Variants of a minibinder against dynein light chain

The target is dynein light chain from core chlorophytes.

Target sequence: MGAESMQQLSTEDNGFDGLTEDDLVDDAEVDTMIRETITQVVGDSTFALSKVQQWAATIPENCLKRLVALNKPFKFVVTCNLTQQAGAGLHSACCTRWNEKTDGKLAVQWENSQVLVLLTVYWMAI

Starting binder sequence: SEKELIKRILKLLDEEMQIYMKYQRGEYSSEDIKKVENLKKELEQLKKENKGASKRTIRMFEIAIDFAEELLEKMQ

Folding the sequences together gives this model.
Amino acid sequence: MGAESMQQLSTEDNGFDGLTEDDLVDDAEVDTMIRETITQVVGDSTFALSKVQQWAATIPENCLKRLVALNKPFKFVVTCNLTQQAGAGLHSACCTRWNEKTDGKLAVQWENSQVLVLLTVYWMAI
Amino acid sequence: SEKELIKRILKLLDEEMQIYMKYQRGEYSSEDIKKVENLKKELEQLKKENKGASKRTIRMFEIAIDFAEELLEKMQ
């Protein structure tokens, strides 16, 4: 990507060619959406192996439905890791090669007294 | 404004999602079905009142309405 192509973007020029600032993903909005979703699914529930498979499927599905409804020109990937609360937390890492101006990720660590959830959303411009 | 309209659509979608989660748990009632029907009607009315909104916003209405229709089909 050359410096000259960047000069032809929108007035605010916070995006890549063909995208405006309003097309971009808002991290704060996504963070709120993810936390609300996890809270609504898990709430104050205890860690139960019988429910873990269900939560591992429903949490990312419900997050993705909300993300799709934003109707932004992005592909989304959602991953979800659930574990019993052990006090030390969960560490996760990833590596990407993408458009640094438009693409991004948000990792949300959510917890109640017995459950730790790490949900990561990736977005890449179409 | 268009931003306020988008916020309203997303709020209604959140209410649909709350009911969908009750459905996923098998914990929904006829009251929940009526609530989704009302949410769909509200979205349809807002879309009609805002025909001049951007193409993006019109599609957001359509996605939210389609979700309500899918949910009603599953619940009935």

Every structure and every change in binding here is a computational prediction, unconfirmed by measurement.

We begin with the starting binder as the parent, meaning the best design so far. Following Gln24Arg, the complex is predicted to be far less stable. Gln24, on binder helix 1, rests against target Thr58 and hydrogen-bonds to target Asn62. Arginine is longer and charged, and may fit this polar spot poorly, although the variant cannot be placed reliably on the target. We keep the parent.

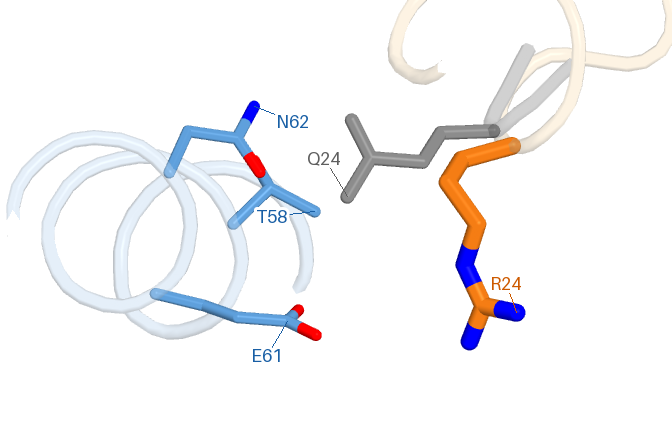
Gln24Arg is overlaid on the parent's pose, with the old side chain gray, the new one orange, and target Thr58, Glu61 and Asn62 blue. Throughout, dashed lines are the polar contacts of just the one model drawn; the discussion ignores those that don't recur across predictions.

Variant Gln24Tyr shows a large loss in predicted affinity. Its position on the target is also uncertain. Tyrosine can form hydrogen bonds, but its rigid ring probably cannot offer one to target Asn62 the way glutamine does. Gln24 stays.

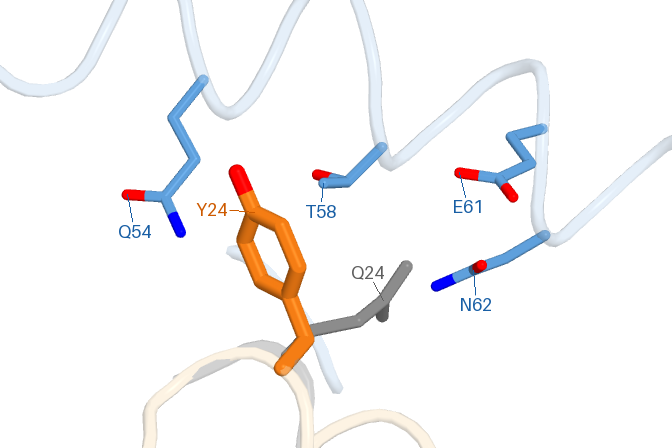
Gln24Tyr is overlaid on the parent's pose near target Gln54, Thr58, Glu61 and Asn62.

Now, when it comes to Leu10Arg/Tyr20Gln, modelled binding gets worse. On the parent's helix 1, Leu10 touches target Leu70, while Tyr20 hydrogen-bonds to target Glu61 and lies against Asn62 and Lys65. Both replacements give up hydrophobic character, but with no dependable structure and two changes together, we cannot divide the blame. Neither is kept.

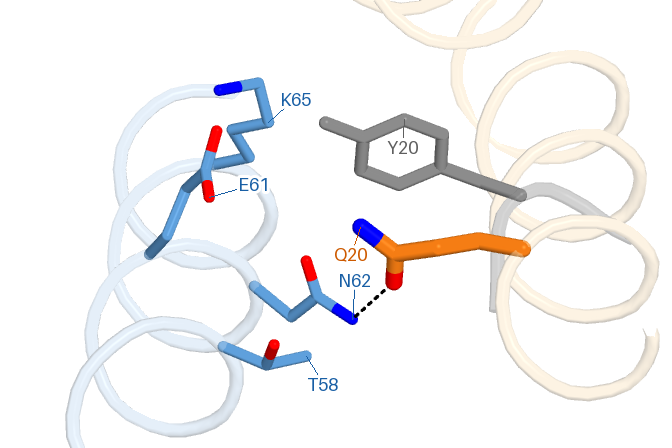
Tyr20Gln is shown with target Thr58, Glu61, Asn62 and Lys65.

By the model's reckoning, Leu13Phe/Arg59Asn is a far stronger binder than the parent. On helix 1, Leu13 meets only target Ala69, whereas phenylalanine also reaches Lys65 and Arg66. On helix 3, Arg59 leans on target Asn71, which asparagine hardly reaches. Binder Met21 also loses contact with target Val41. The ring plausibly helps by covering the hydrocarbon stems of the basic target residues, though this step does not isolate it. The pair becomes the new parent.

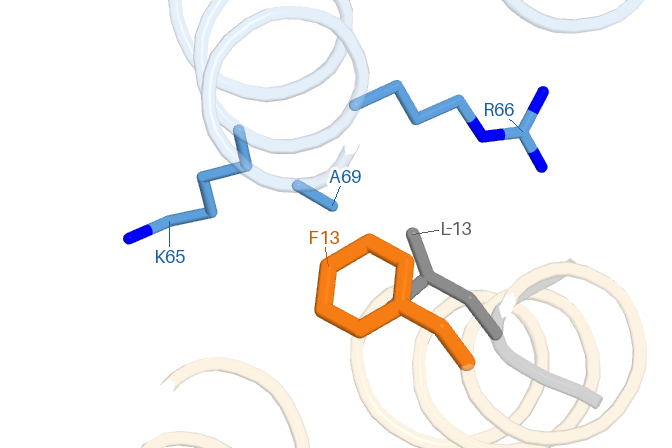
Leu13Phe is shown with target Lys65, Arg66 and Ala69.

Following Arg56Met, the modelled complex is far less stable. Arg56, on helix 3, hydrogen-bonds to the backbone of target Leu70, and its own backbone bonds to target Asn71. Methionine removes a positive charge near target Lys72, but its side chain cannot donate a hydrogen bond. That may be the greater cost, though no trustworthy arrangement emerges. The parent stands.

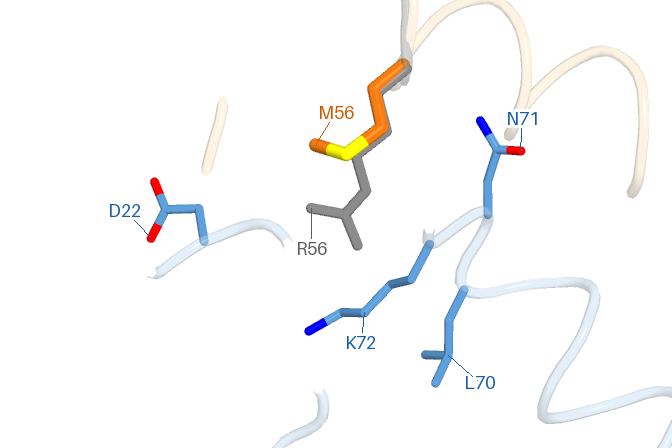
Arg56Met is overlaid on the parent's pose beside target Asp22, Leu70, Asn71 and Lys72.

For variant Arg56His/Asn59Leu, we see a large loss in computed affinity. Binder Asn59 only grazes target Asn71, so suspicion falls on position 56, where histidine may be too short to reach the target backbone. The replacements come together and the binding geometry is unresolved, so this remains an inference. We drop both.

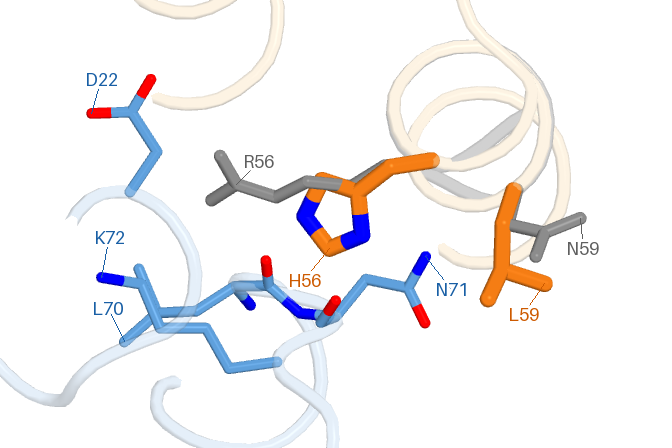
Arg56His/Asn59Leu is overlaid on the parent's pose beside target Asp22, Leu70, Asn71 and Lys72.

When it comes to Leu10Arg alone, predicted binding gets worse. The arginine keeps leucine's contact with target Leu70 and adds a salt bridge to target Glu29, so the contacts do not explain the result. Perhaps drawing a charge partly out of water costs more than the bridge repays. Leu10 stays.

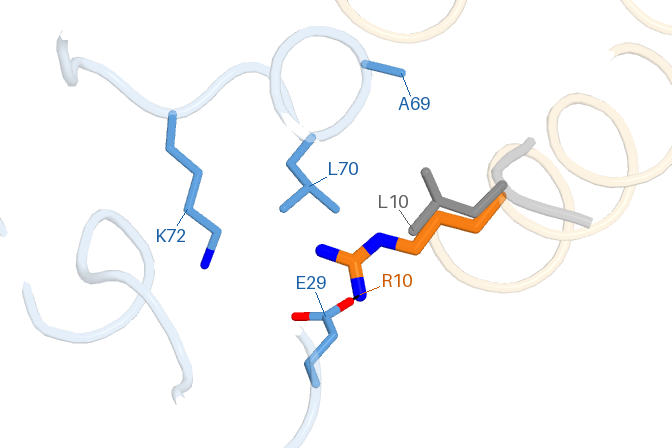
Leu10Arg is shown with target Glu29, Ala69, Leu70 and Lys72.

The model makes Ile6Arg a stronger binder than the parent. Ile6, on helix 1, has no lasting contact with the target, while arginine reaches target Asp22 and forms a salt bridge. Binder Leu10 also gains contact with target Ala69, and binder Arg56 with target Lys72. Here a charge pair is added without replacing an interface side chain, which may be why it pays. We carry Arg6 forward.

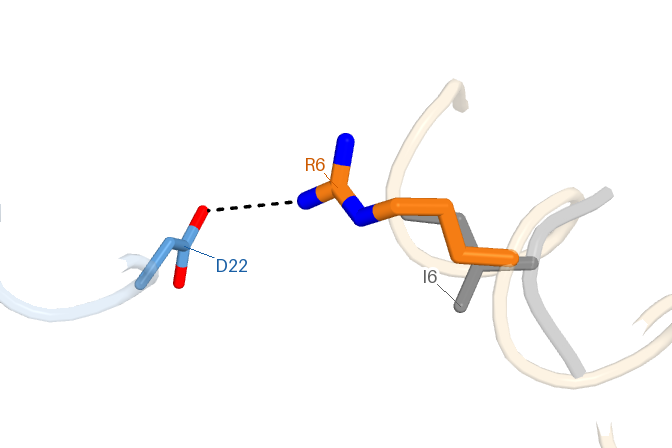
Ile6Arg is shown with target Asp22.

Following Asp14Glu/Met21Tyr, both on helix 1, the complex is predicted to be about equally stable. Glutamate keeps the salt bridge to target Arg66 and avoids aspartate's close approach to the negative target Glu36. Tyrosine touches target Gln40 and Asn62, as methionine does. However, binder Met17 loses target Asn62 and Lys65, and binder Tyr20 loses its bond to target Glu61. Gains and losses may cancel, and the parent is unchanged.

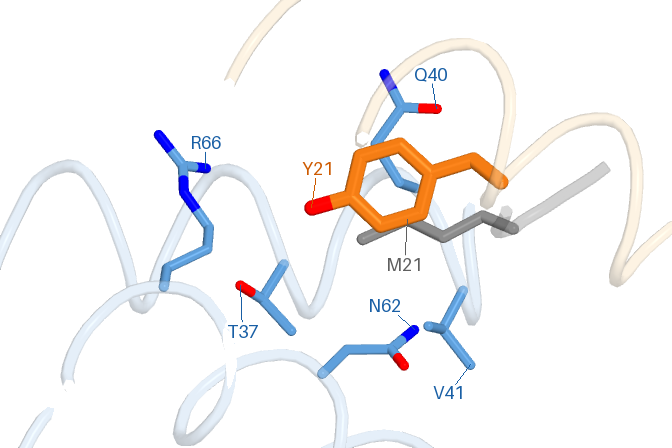
Met21Tyr is shown with target Thr37, Gln40, Val41, Asn62 and Arg66.

Variant Gln24Thr brings a loss in predicted affinity. Threonine holds neither target Thr58 nor Asn62, and the bond from binder Tyr20 to target Glu61 disappears. Threonine seems too short, as arginine and tyrosine seem too large, suggesting that glutamine has the reach this position needs. We keep it.

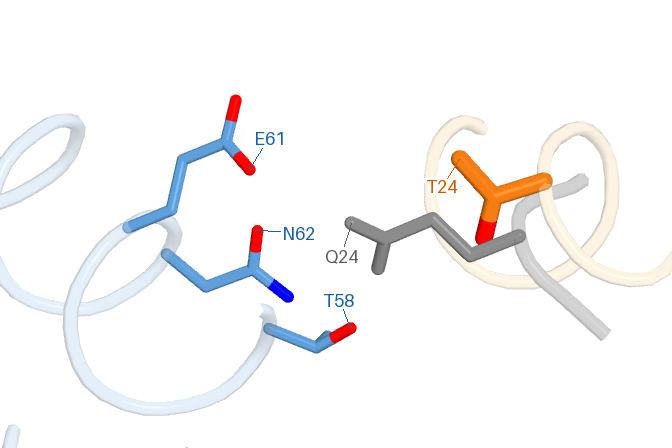
Gln24Thr is shown with target Thr58, Glu61 and Asn62.

Now, with Asp14Glu/Met21Ser, modelled binding gets better. Serine trades methionine's packing against target Gln40 and Asn62 for a hydrogen bond to Gln40. Binder Glu14 also bonds to target Gln40 and keeps the bridge to Arg66, although it remains near target Glu36. This variant differs from Asp14Glu/Met21Tyr only at position 21, so serine is favored over tyrosine there, perhaps because it leaves room for these polar contacts. Glutamate's own contribution is unknown. Both replacements enter the parent.

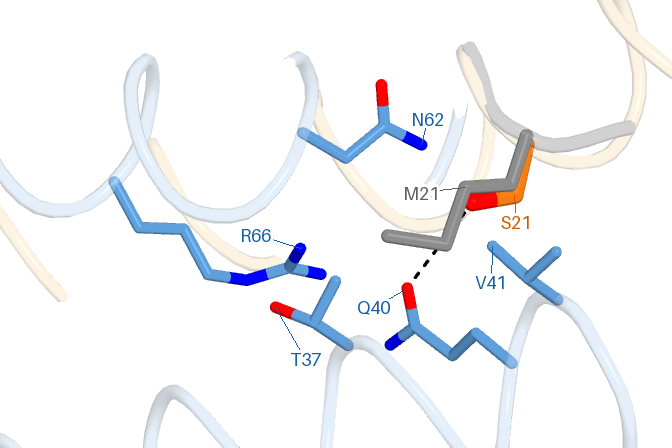
Met21Ser is shown with target Thr37, Gln40, Val41, Asn62 and Arg66.

By the model's reckoning, Tyr20Lys/Lys55Glu is a weaker binder than the parent. Lysine at 20 could in principle pair with target Glu61, yet it scarcely reaches it, and tyrosine's hydrogen bond and packing are gone. Position 55, on helix 3, only brushes target Asn71 either way, while binder Ile63 gains contact with target Val68. Losing tyrosine is the likelier cause, though it is not isolated. Neither replacement is kept.

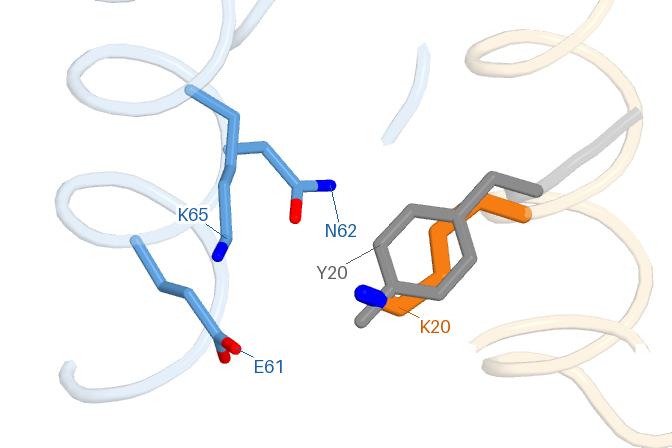
Tyr20Lys is shown with target Glu61, Asn62 and Lys65.

Following Gln18Arg/Ile63Leu, the computed complex is about as stable as before. On helix 1, Gln18 skims target Gln40, and arginine merely skims Gln40 and Glu36. On helix 3, leucine keeps target Ala69 and exchanges Asn71 for Val68. Binder Met60 picks up target Asn71, but binder Arg56 loses its backbone's bond to that residue, and binder Phe13 loses target Arg66. It looks like an even trade, and the parent stands.

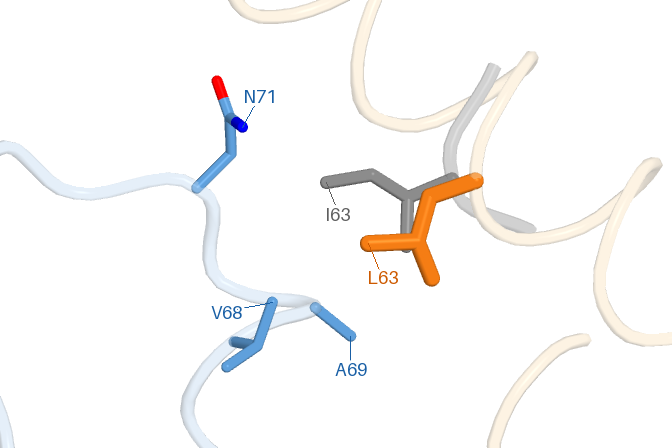
Ile63Leu is shown with target Val68, Ala69 and Asn71.

Variant Arg56Leu gives a large loss in predicted affinity. In this parent, the arginine side chain bonds to the backbone of target Asp22, Leu70 and Asn71, and lies against Asn71 and Lys72. Leucine retains only the bond from its own backbone to target Asn71. Binder Arg6 also loses its salt bridge, and binder Met60 shifts from target Leu70 to Asn71. Arg56 appears to anchor this whole region, and it stays.

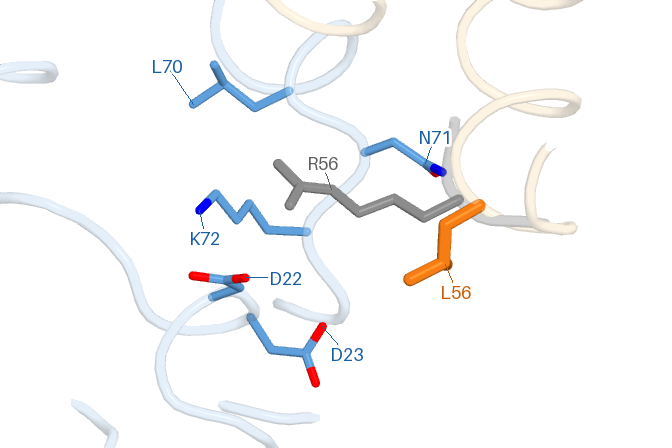
Arg56Leu is shown with target Asp22, Asp23, Leu70, Asn71 and Lys72.

When it comes to Met17Gln/Gln24Lys, binding is expected to get far worse. On the parent's helix 1, Met17 nestles against target Asn62, Lys65 and Arg66, and Gln24 bonds to target Asn62. The variant has no reliable placement, so the cause could be polarity at 17, the loss of glutamine at 24, or both. We keep the parent.

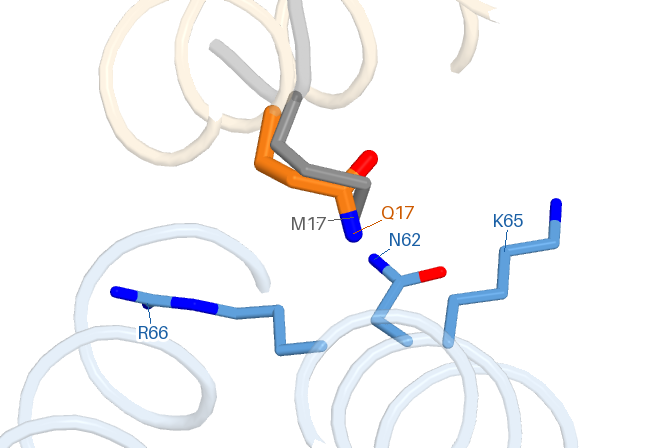
Met17Gln is shown with target Asn62, Lys65 and Arg66.

The model rates Phe13Trp/Phe67Gln a far weaker binder than the parent. Tryptophan keeps target Lys65 and Ala69 but loses Arg66. On helix 3, glutamine swaps the packing of Phe67 against target Lys65 for a hydrogen bond, and binder Ile63 loses target Ala69. Poorer nonpolar packing is a reasonable explanation, though either replacement could be responsible. Neither is carried forward.

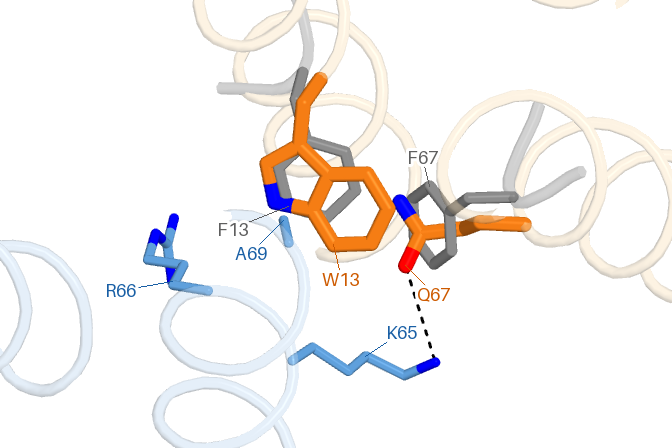
Phe13Trp/Phe67Gln is shown with target Lys65, Arg66 and Ala69.

That leaves Ile6Arg/Leu13Phe/Asp14Glu/Met21Ser/Arg59Asn as the best design of the series. It is predicted to bind far better than the start, and its interface is modelled with confidence.

Final binder sequence: SEKELRKRILKLFEEEMQIYSKYQRGEYSSEDIKKVENLKKELEQLKKENKGASKRTINMFEIAIDFAEELLEKMQ

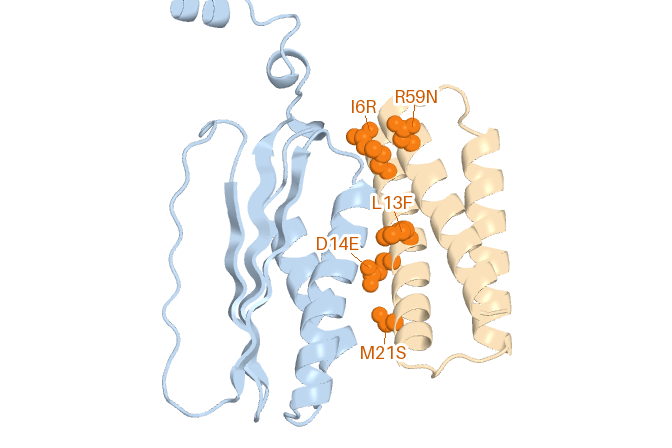
The whole final complex is shown with the target pale blue, the binder pale orange, and side chains that differ from the start as orange spheres.

So what does this target want from a binder? The predictions favor nonpolar and aromatic side chains along the target helix from Glu61 to Leu70. The binder supplies Leu10, Phe13, Met17 and Tyr20 from helix 1, and Met60, Ile63 and Phe67 from helix 3. Much of that evidence comes from contacts and paired replacements, and leucine at 63 is tolerated alongside Gln18Arg.

Around that patch, they favor polar groups with suitable reach. The clearest cases are binder Arg56, bonding to the target backbone, and binder Gln24, bonding to target Asn62. Binder Arg6 adds a bridge to target Asp22, and the binder's Glu14 and Ser21 together engage target Gln40, with Glu14 also pairing with target Arg66.

The predictions argue against giving up Arg56, against bulkier or shorter side chains at binder position 24, and against arginine at 10, even with its salt bridge. More tentatively, they disfavor trading the packing of binder Met17, Tyr20 or Phe67 for flexible polar side chains.